A minibinder against a Roadblock/LAMTOR2 domain protein

Our starting design was a minibinder of 66 residues, with two helices lying against its target, a Roadblock/LAMTOR2 domain-containing protein from Methanomicrobiales. Nothing was measured at the bench: the structures and the effects on binding were all computed.

Here is the target: MTEKHPLREKIQGFIDEIMALEGVEACALVSRDGLVMGKCFEQHIPASTFAAMSATMLASSEASASIVHIKPPHVVLAEADNATILVMGAGSGALITSLLNVSADITSVKGQLTELARRIGEEV

And here is the starting binder: NLSIREIIQRLIQRIQRIIERLEEQEAELEEEDDEEDEEEIPLMRAAIAVLRSFMETLQEILESLQ

Structure prediction before any mutation:
């Protein structure tokens, strides 16, 4: 019988919700400083490195937006021929990063993750 | 009242914290002597190197704004 910390259970629940979205192959909930709070990746994937680089992508994009006087981006997308990386802020302290396959409806995933990111920002 | 200088300073601070977190994680993996973890260490070092180079560029830009 495993005892679980309430925050750890909430984070796992969020990870499960993200993974339930069609087209999502992997994800992590990450602090803005690159600390992995929760993840679902295949074991051979370097999740800590990916999380650090995802946090950098978001931070750089937010800085770019500030330089040109627009609001912080809702989402950062890196679209490759065979997959898409989607990074989204979740409150002031966290972010969602995810790997989407080619069949994913980017607009639909983005919309559903936006609602989830708001909920995550309230909890973490 | 966010100047370009302040925006770059905040980005530098964030990247520095990301580097520090990644260095802590690398040190923890080295102590575990797990062969699977050892495969990630070179990637972590490569990422740290890229981030340090980026931060150096940002610091040079910051100095040029003075």
């Amino acid at each position: 019988m495993t005892e679980k910390h309430p925050l750890r259970e909430k984070i796992q629940g969020f990870i499960d919700e993200i993974m339930a979205l069609e087209g999502v192959e992997a994800c992590a909930l990450v602090s803005r400083d690159g600390l992995v709070m929760g993840k679902c990746f295949e074991q051979h994937i370097p999740a800590s490195t990916f999380a650090a680089m995802s946090a950098t992508m978001l931070a750089s994009s937010e800085a770019s937006a500030s330089i040109v006087h627009i609001k912080p981006p809702h989402v950062v997308l890196a679209e490759a021929d065979n997959a898409t990386i989607l990074v989204m802020g979740a409150g002031s302290g966290a972010l969602i990063t995810s790997l989407l396959n080619v069949s994913a409806d980017i607009t639909s995933v983005k919309g559903q993750l936006t609602e989830l990111a708001r909920r995550i920002g309230e909890e973490v | 009242n966010l100047s370009i200088r302040e925006i770059i300073q905040r980005l530098i601070q964030r990247i520095q914290r990301i580097i520090e977190r990644l260095e802590e994680q690398e040190a923890e993996l080295e102590e575990e002597d797990d062969e699977e973890d050892e495969e990630e260490i070179p990637l972590m070092r490569a990422a740290i190197a890229v981030l340090r180079s980026f931060m150096e560029t940002l610091q040079e830009i910051l100095e040029s704004l003075q």

On the binder's first helix, I7 and L11 covered a target helix between A59 and I67. Binder R14 and R17 formed salt bridges with target D33, and binder I18 and L22 met target A52. On the second helix, E40 and L43 rested against target P46, and L51 against target M53 and T56. Each variant was compared with the parent, meaning the best design up to that point.

We began with E to L at position 40, and predicted binding dropped. The glutamate had hydrogen-bonded to both the backbone and the side chain of target T49. A leucine side chain can do neither, which may be why the binder could no longer be placed with confidence.

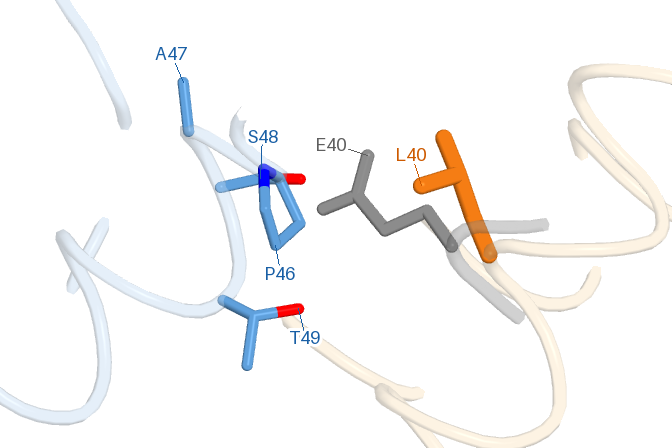
E to L at position 40, with the old side chain in gray, the new one in orange, and target P46, A47, S48 and T49 in blue. The close-ups each come from a single predicted structure, whose polar contacts are dashed; the discussion ignores those that don't recur across predictions.

For the variant with E to D at position 63, binding was expected to persist essentially unchanged. Neither acid made steady contact with the target. Elsewhere, binder L11 picked up target S60, but the parent stayed as it was.

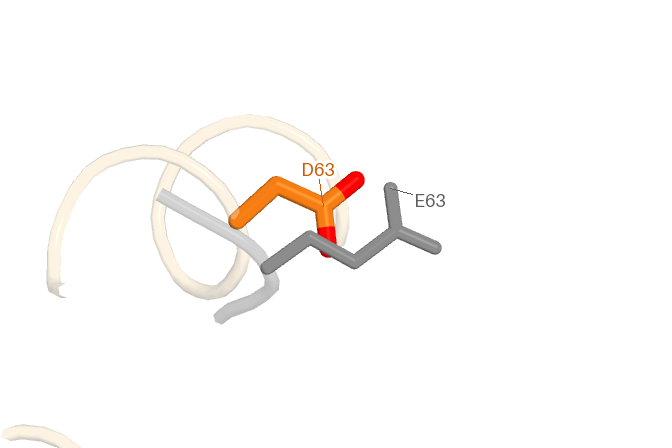
E to D at position 63, with no target residue near enough to draw.

L to F at position 22 was a predicted setback. The leucine had rested on target A52, and with phenylalanine there was no reliable pose. Perhaps the rigid ring was too bulky for that spot.

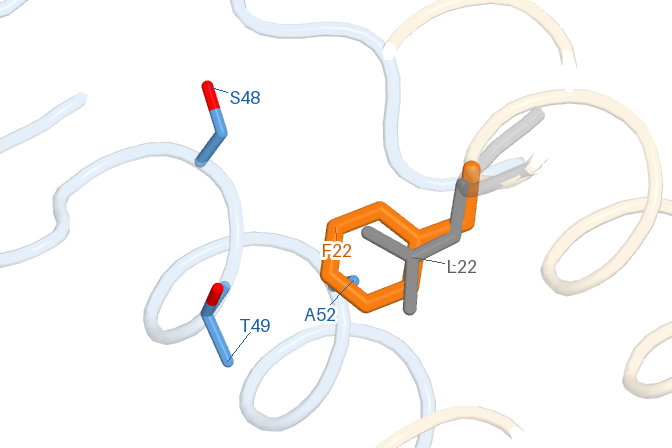
L to F at position 22, beside target S48, T49 and A52.

For I to V at position 18, E to D at position 36 and E to Q at position 40, the computed verdict was a setback. Binder I18 had packed against target D33, A52 and A55, while binder E36 only grazed the target. Valine shortened that packing side chain, and glutamine removed the charge beside target T49. Either might have mattered, but the complex became too uncertain to say.

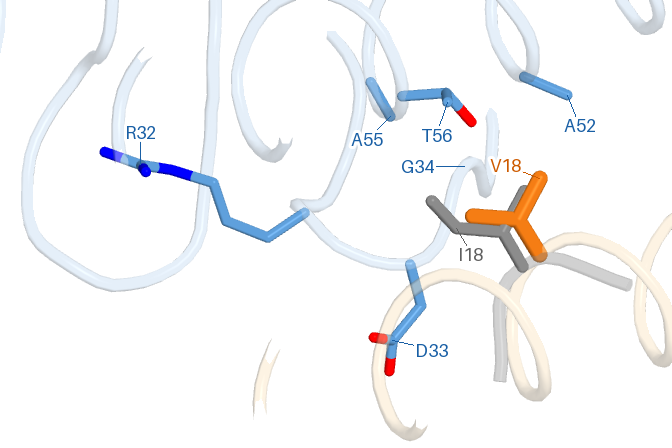
I to V at position 18, among target D33, A52, A55 and T56.

Against the parent, L to P at position 51 was predicted to bind far worse. The leucine had lain on target M53 and T56, and no convincing arrangement emerged without it. Proline lacks the backbone hydrogen that a helix relies on, so it may have disturbed the helix as well as the packing.

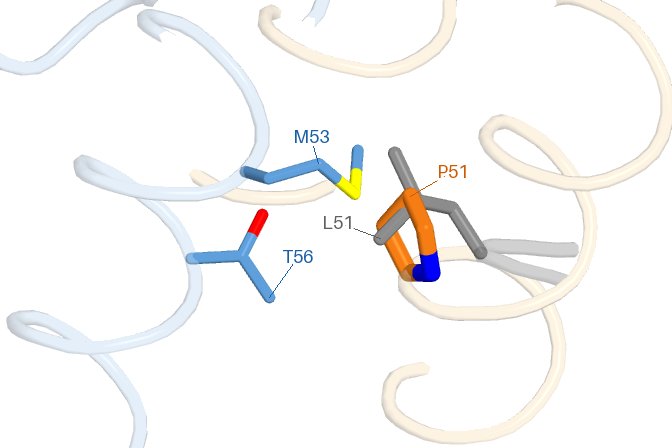
L to P at position 51, facing target M53 and T56.

Given R to Y at position 14, I to M at position 18 and L to F at position 51, modelled binding fell. All were interface positions, and the binder's placement became uncertain. Tyrosine could not reproduce the arginine's salt bridge to target D33, though the other substitutions could also have been responsible.

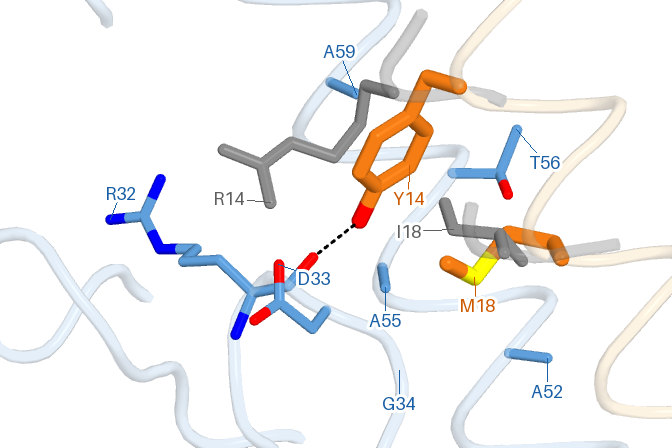
I to M at position 18 and R to Y at position 14, near target R32, D33, A52 and A55.

With Q to N at position 25, predicted binding remained much the same. Glutamine had brushed target G34, L35, V36 and S48, and the shorter asparagine brushed only S48. Contacts that faint presumably offered little to lose, and the parent was retained.

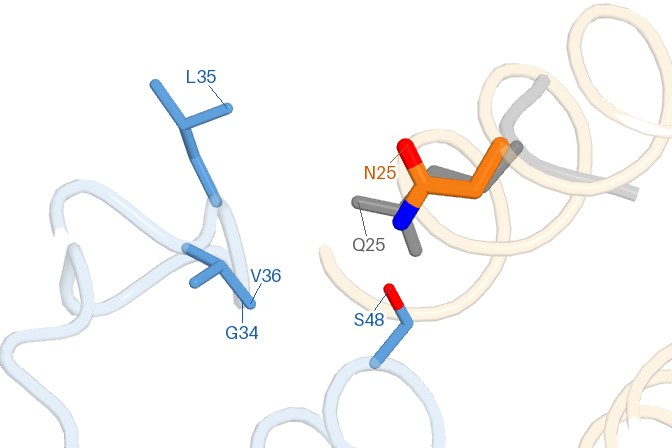
Q to N at position 25, near target G34, L35, V36 and S48.

I to V at position 18, paired with F to M at position 54, was computed to be a step back. Binder F54 had only skimmed target S60, and the variant gave no trustworthy pose. Valine at 18 had now appeared in two losing variants, hinting that reach toward target A52 and A55 mattered, but neither variant isolated it.

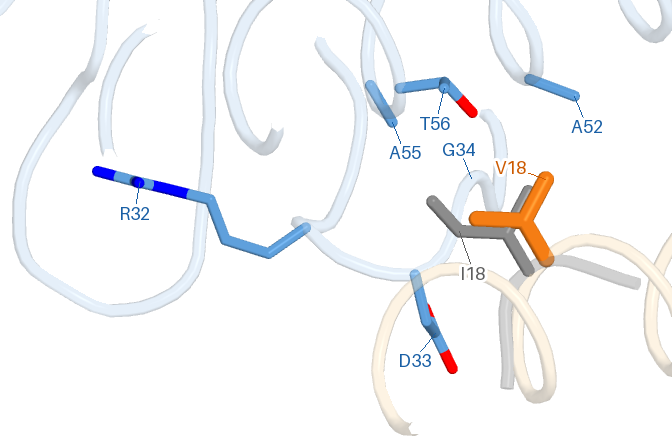
I to V at position 18, with target D33, A52, A55 and T56 around it.

The prediction for E to A at position 39, S to D at position 53 and L to V at position 62 was an improvement. None of these positions held a steady target contact, before or after. Yet target S48 gained packing from binder L22 and E40, and a hydrogen bond from binder Q25. That suggested an indirect change in seating, which could not be assigned to any one substitution. All three passed into the new parent.

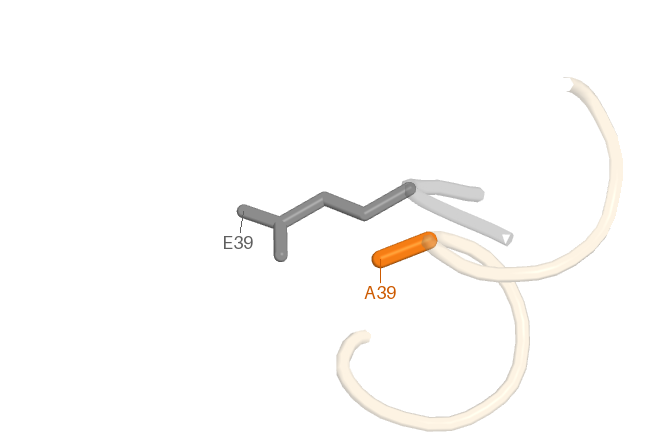
E to A at position 39, with no target residue within drawing range.

Compared with that parent, I to A at position 18 was expected to bind far worse. Where isoleucine had packed against target D33, A52 and A55, alanine scarcely reached target D33 and T56. Binder L22 and E40 also lost their packing on target S48. New contacts, including a salt bridge from binder R21 to target D33, did not compensate. The likely reading is that the target's small alanines leave room that a substantial hydrophobic side chain has to fill.

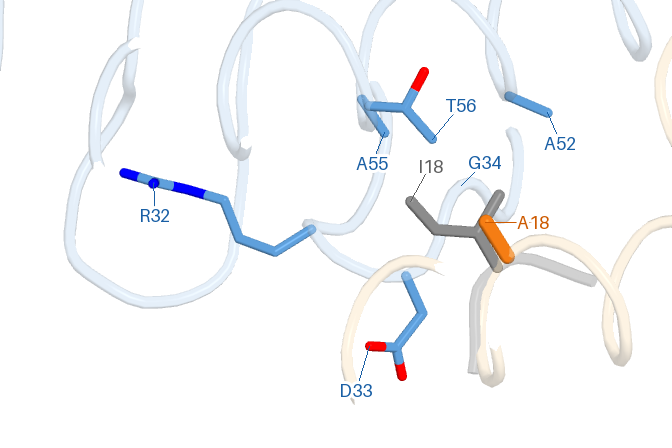
I to A at position 18, opposite target D33, A52, A55 and T56.

With R to E at position 14, L to F at position 51 and F to M at position 54, computed binding dropped steeply. There was no dependable complex to inspect. An acid in place of the arginine that paired with target D33 plausibly turned attraction into repulsion, although the substitutions near target T56 may have contributed.

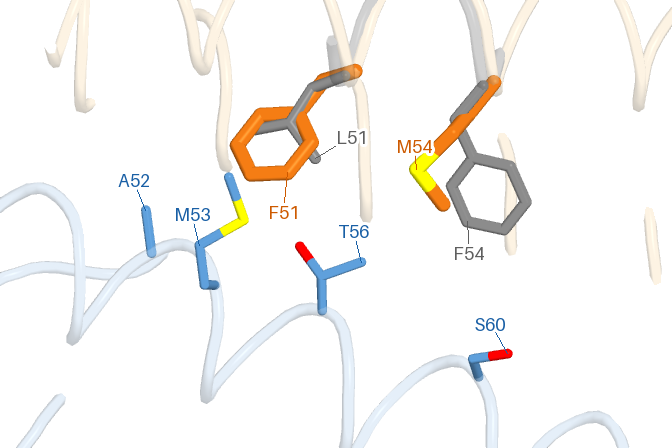
L to F at position 51 and F to M at position 54, near target A52, M53, T56 and S60.

For I to T at position 7, L to M at position 22 and A to S at position 47, binding was predicted to deteriorate. Binder I7 had covered target A63, S66 and I67; threonine kept A63 and hydrogen-bonded to S66, but lost I67. Binder M22 kept target A52 but lost target S48, as did the hydrogen bond from binder Q25. Position 47 remained marginal. The new polar contact apparently did not make up for the combined losses.

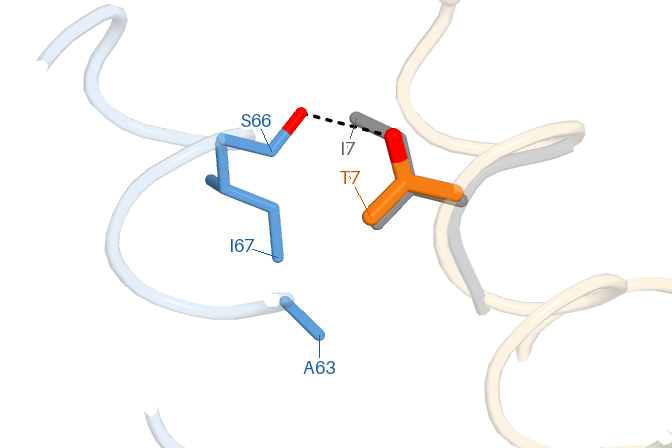
I to T at position 7, against target A63, S66 and I67.

L to H at position 43, together with E to D at position 63, was a predicted improvement. Histidine kept the leucine's contact with target P46 and extended to target T49, which also gained a hydrogen bond from the backbone of binder M44. Position 63 still had no steady contact, and its substitution alone had been neutral in the earlier parent, so histidine was the likelier cause. Both were carried forward.

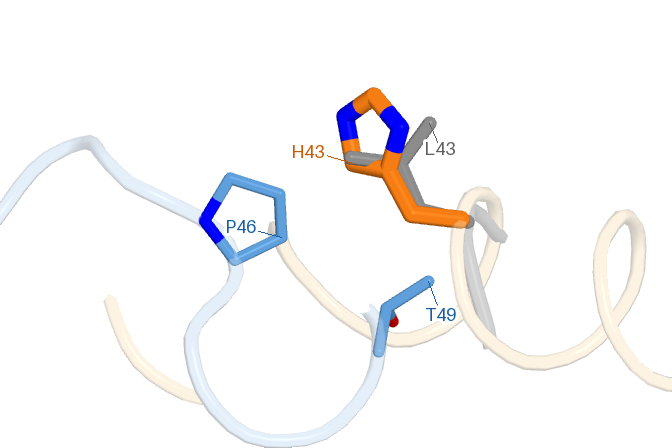
L to H at position 43, beside target P46 and T49.

For Q to T at position 25, the modelled result was an improvement. Glutamine had hydrogen-bonded to target S48, whereas threonine only grazed it, so the contacts did not explain the gain. This variant became the parent.

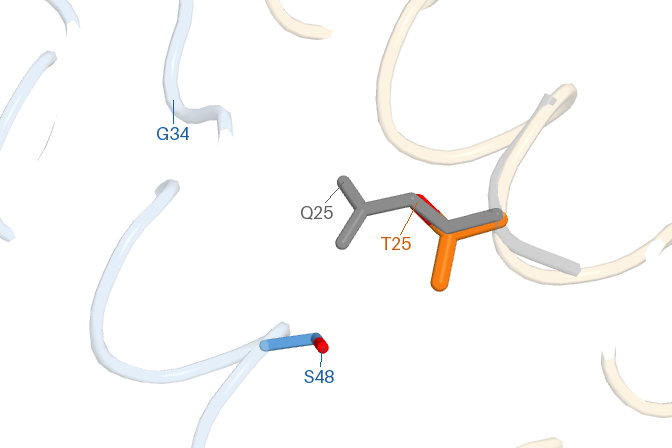
Q to T at position 25, near target G34 and S48.

Relative to that parent, D to G at position 33, M to I at position 44 and D to G at position 53 gave weaker predicted binding. The backbone hydrogen bond from binder position 44 to target T49 gave way to a glancing touch. Binder positions 33, in the loop, and 53, in the second helix, had no steady target contact, but glycines there may have loosened the fold.

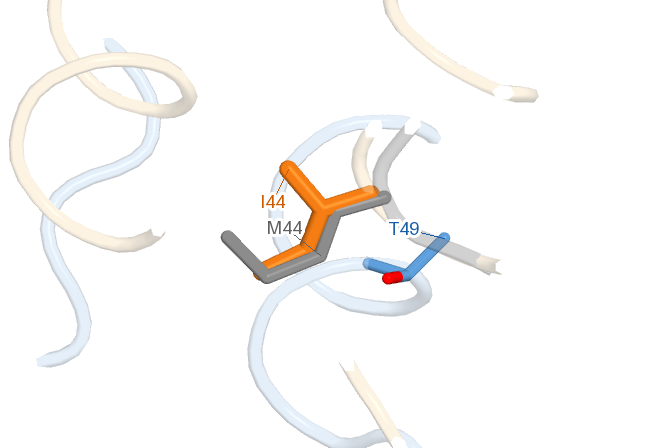
M to I at position 44, next to target T49.

Given M to I at position 44 and V to F at position 50, expected binding stayed level. The backbone hydrogen bond to target T49 was lost again, while binder F50 packed against target M53, where valine had made no steady contact. The effects may have cancelled, or both may have been small. Neither substitution was kept.

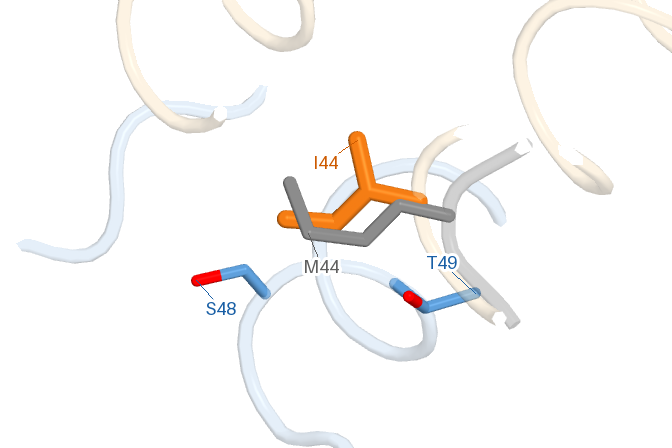
M to I at position 44, alongside target S48 and T49.

For R to A at position 5, I to V at position 7 and L to H at position 51, modelled binding deteriorated sharply. Position 5 had no steady contact either way, and binder V7 no longer reached target I67. Binder H51 still lay on target M53 and T56 and added a hydrogen bond to T56, while binder M44 lost its bond to target T49. Burying a polar ring in place of leucine may have been costly, but that substitution was not isolated.

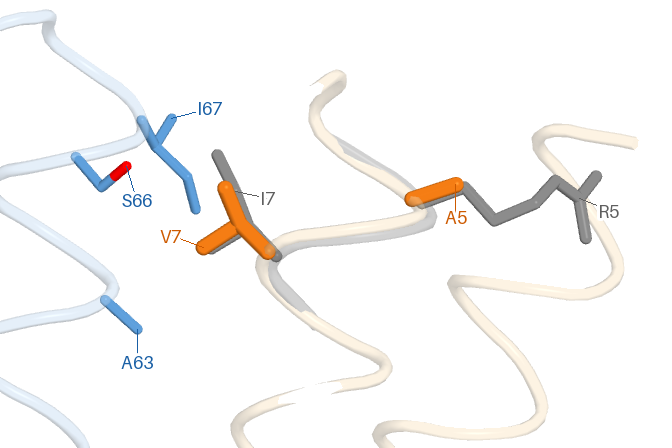
I to V at position 7 and R to A at position 5, with target A63, S66 and I67.

L to E at position 22 was predicted to be a large setback. Leucine's packing on target A52 was exchanged for a hydrogen bond to target S48, and binder R21 came to rest on target D33. A charged group is costly to pull out of water, and a hydrogen bond probably could not repay both that cost and the lost hydrophobic contact.

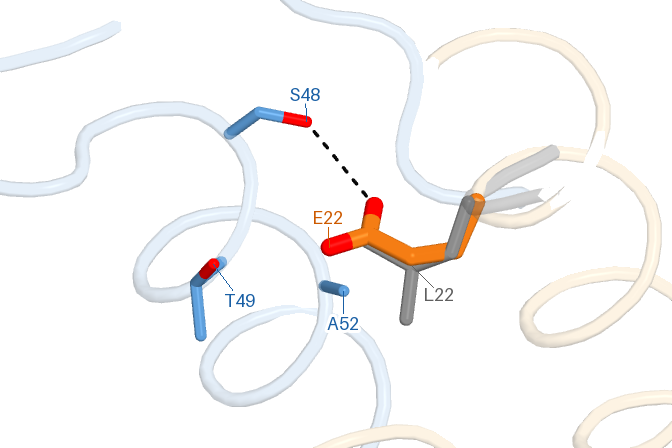
L to E at position 22, facing target S48, T49 and A52.

The best design overall was therefore the parent established by Q to T at position 25. It also carried E to A at position 39, L to H at position 43, S to D at position 53, L to V at position 62 and E to D at position 63. It was predicted to bind far better than the start, with a confidently modelled interface.

Here is its sequence: NLSIREIIQRLIQRIQRIIERLEETEAELEEEDDEEDEAEIPHMRAAIAVLRDFMETLQEIVDSLQ

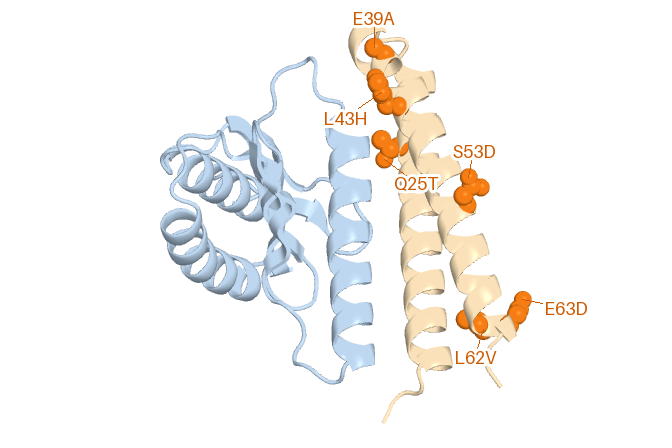
The whole final complex, with the target in pale blue, the binder in pale orange and the side chains that differ from the start as orange spheres.

So what did this target want from a binder? The predictions favored aliphatic side chains along its alanine-rich helical face: binder I7 and L11 around target A63, binder I18 and L22 around target A52, and binder L51 on target M53 and T56. Around that core, the best design kept binder R14 and R17 paired with target D33, and binder E40 hydrogen-bonded to target S48 and T49, although binder L11 and R17 were never varied. At the edge, the predictions favored threonine at binder position 25 and probably histidine at 43.

As for what to avoid in the binder, single substitutions argued against alanine at 18, phenylalanine or glutamate at 22, leucine at 40 and proline at 51. Combined substitutions warned, less directly, against shrinking I7, giving up the positive charge at 14 or putting a ring at 51. Variants that traded aliphatic side chains in the core for new hydrogen bonds were consistently predicted to bind worse.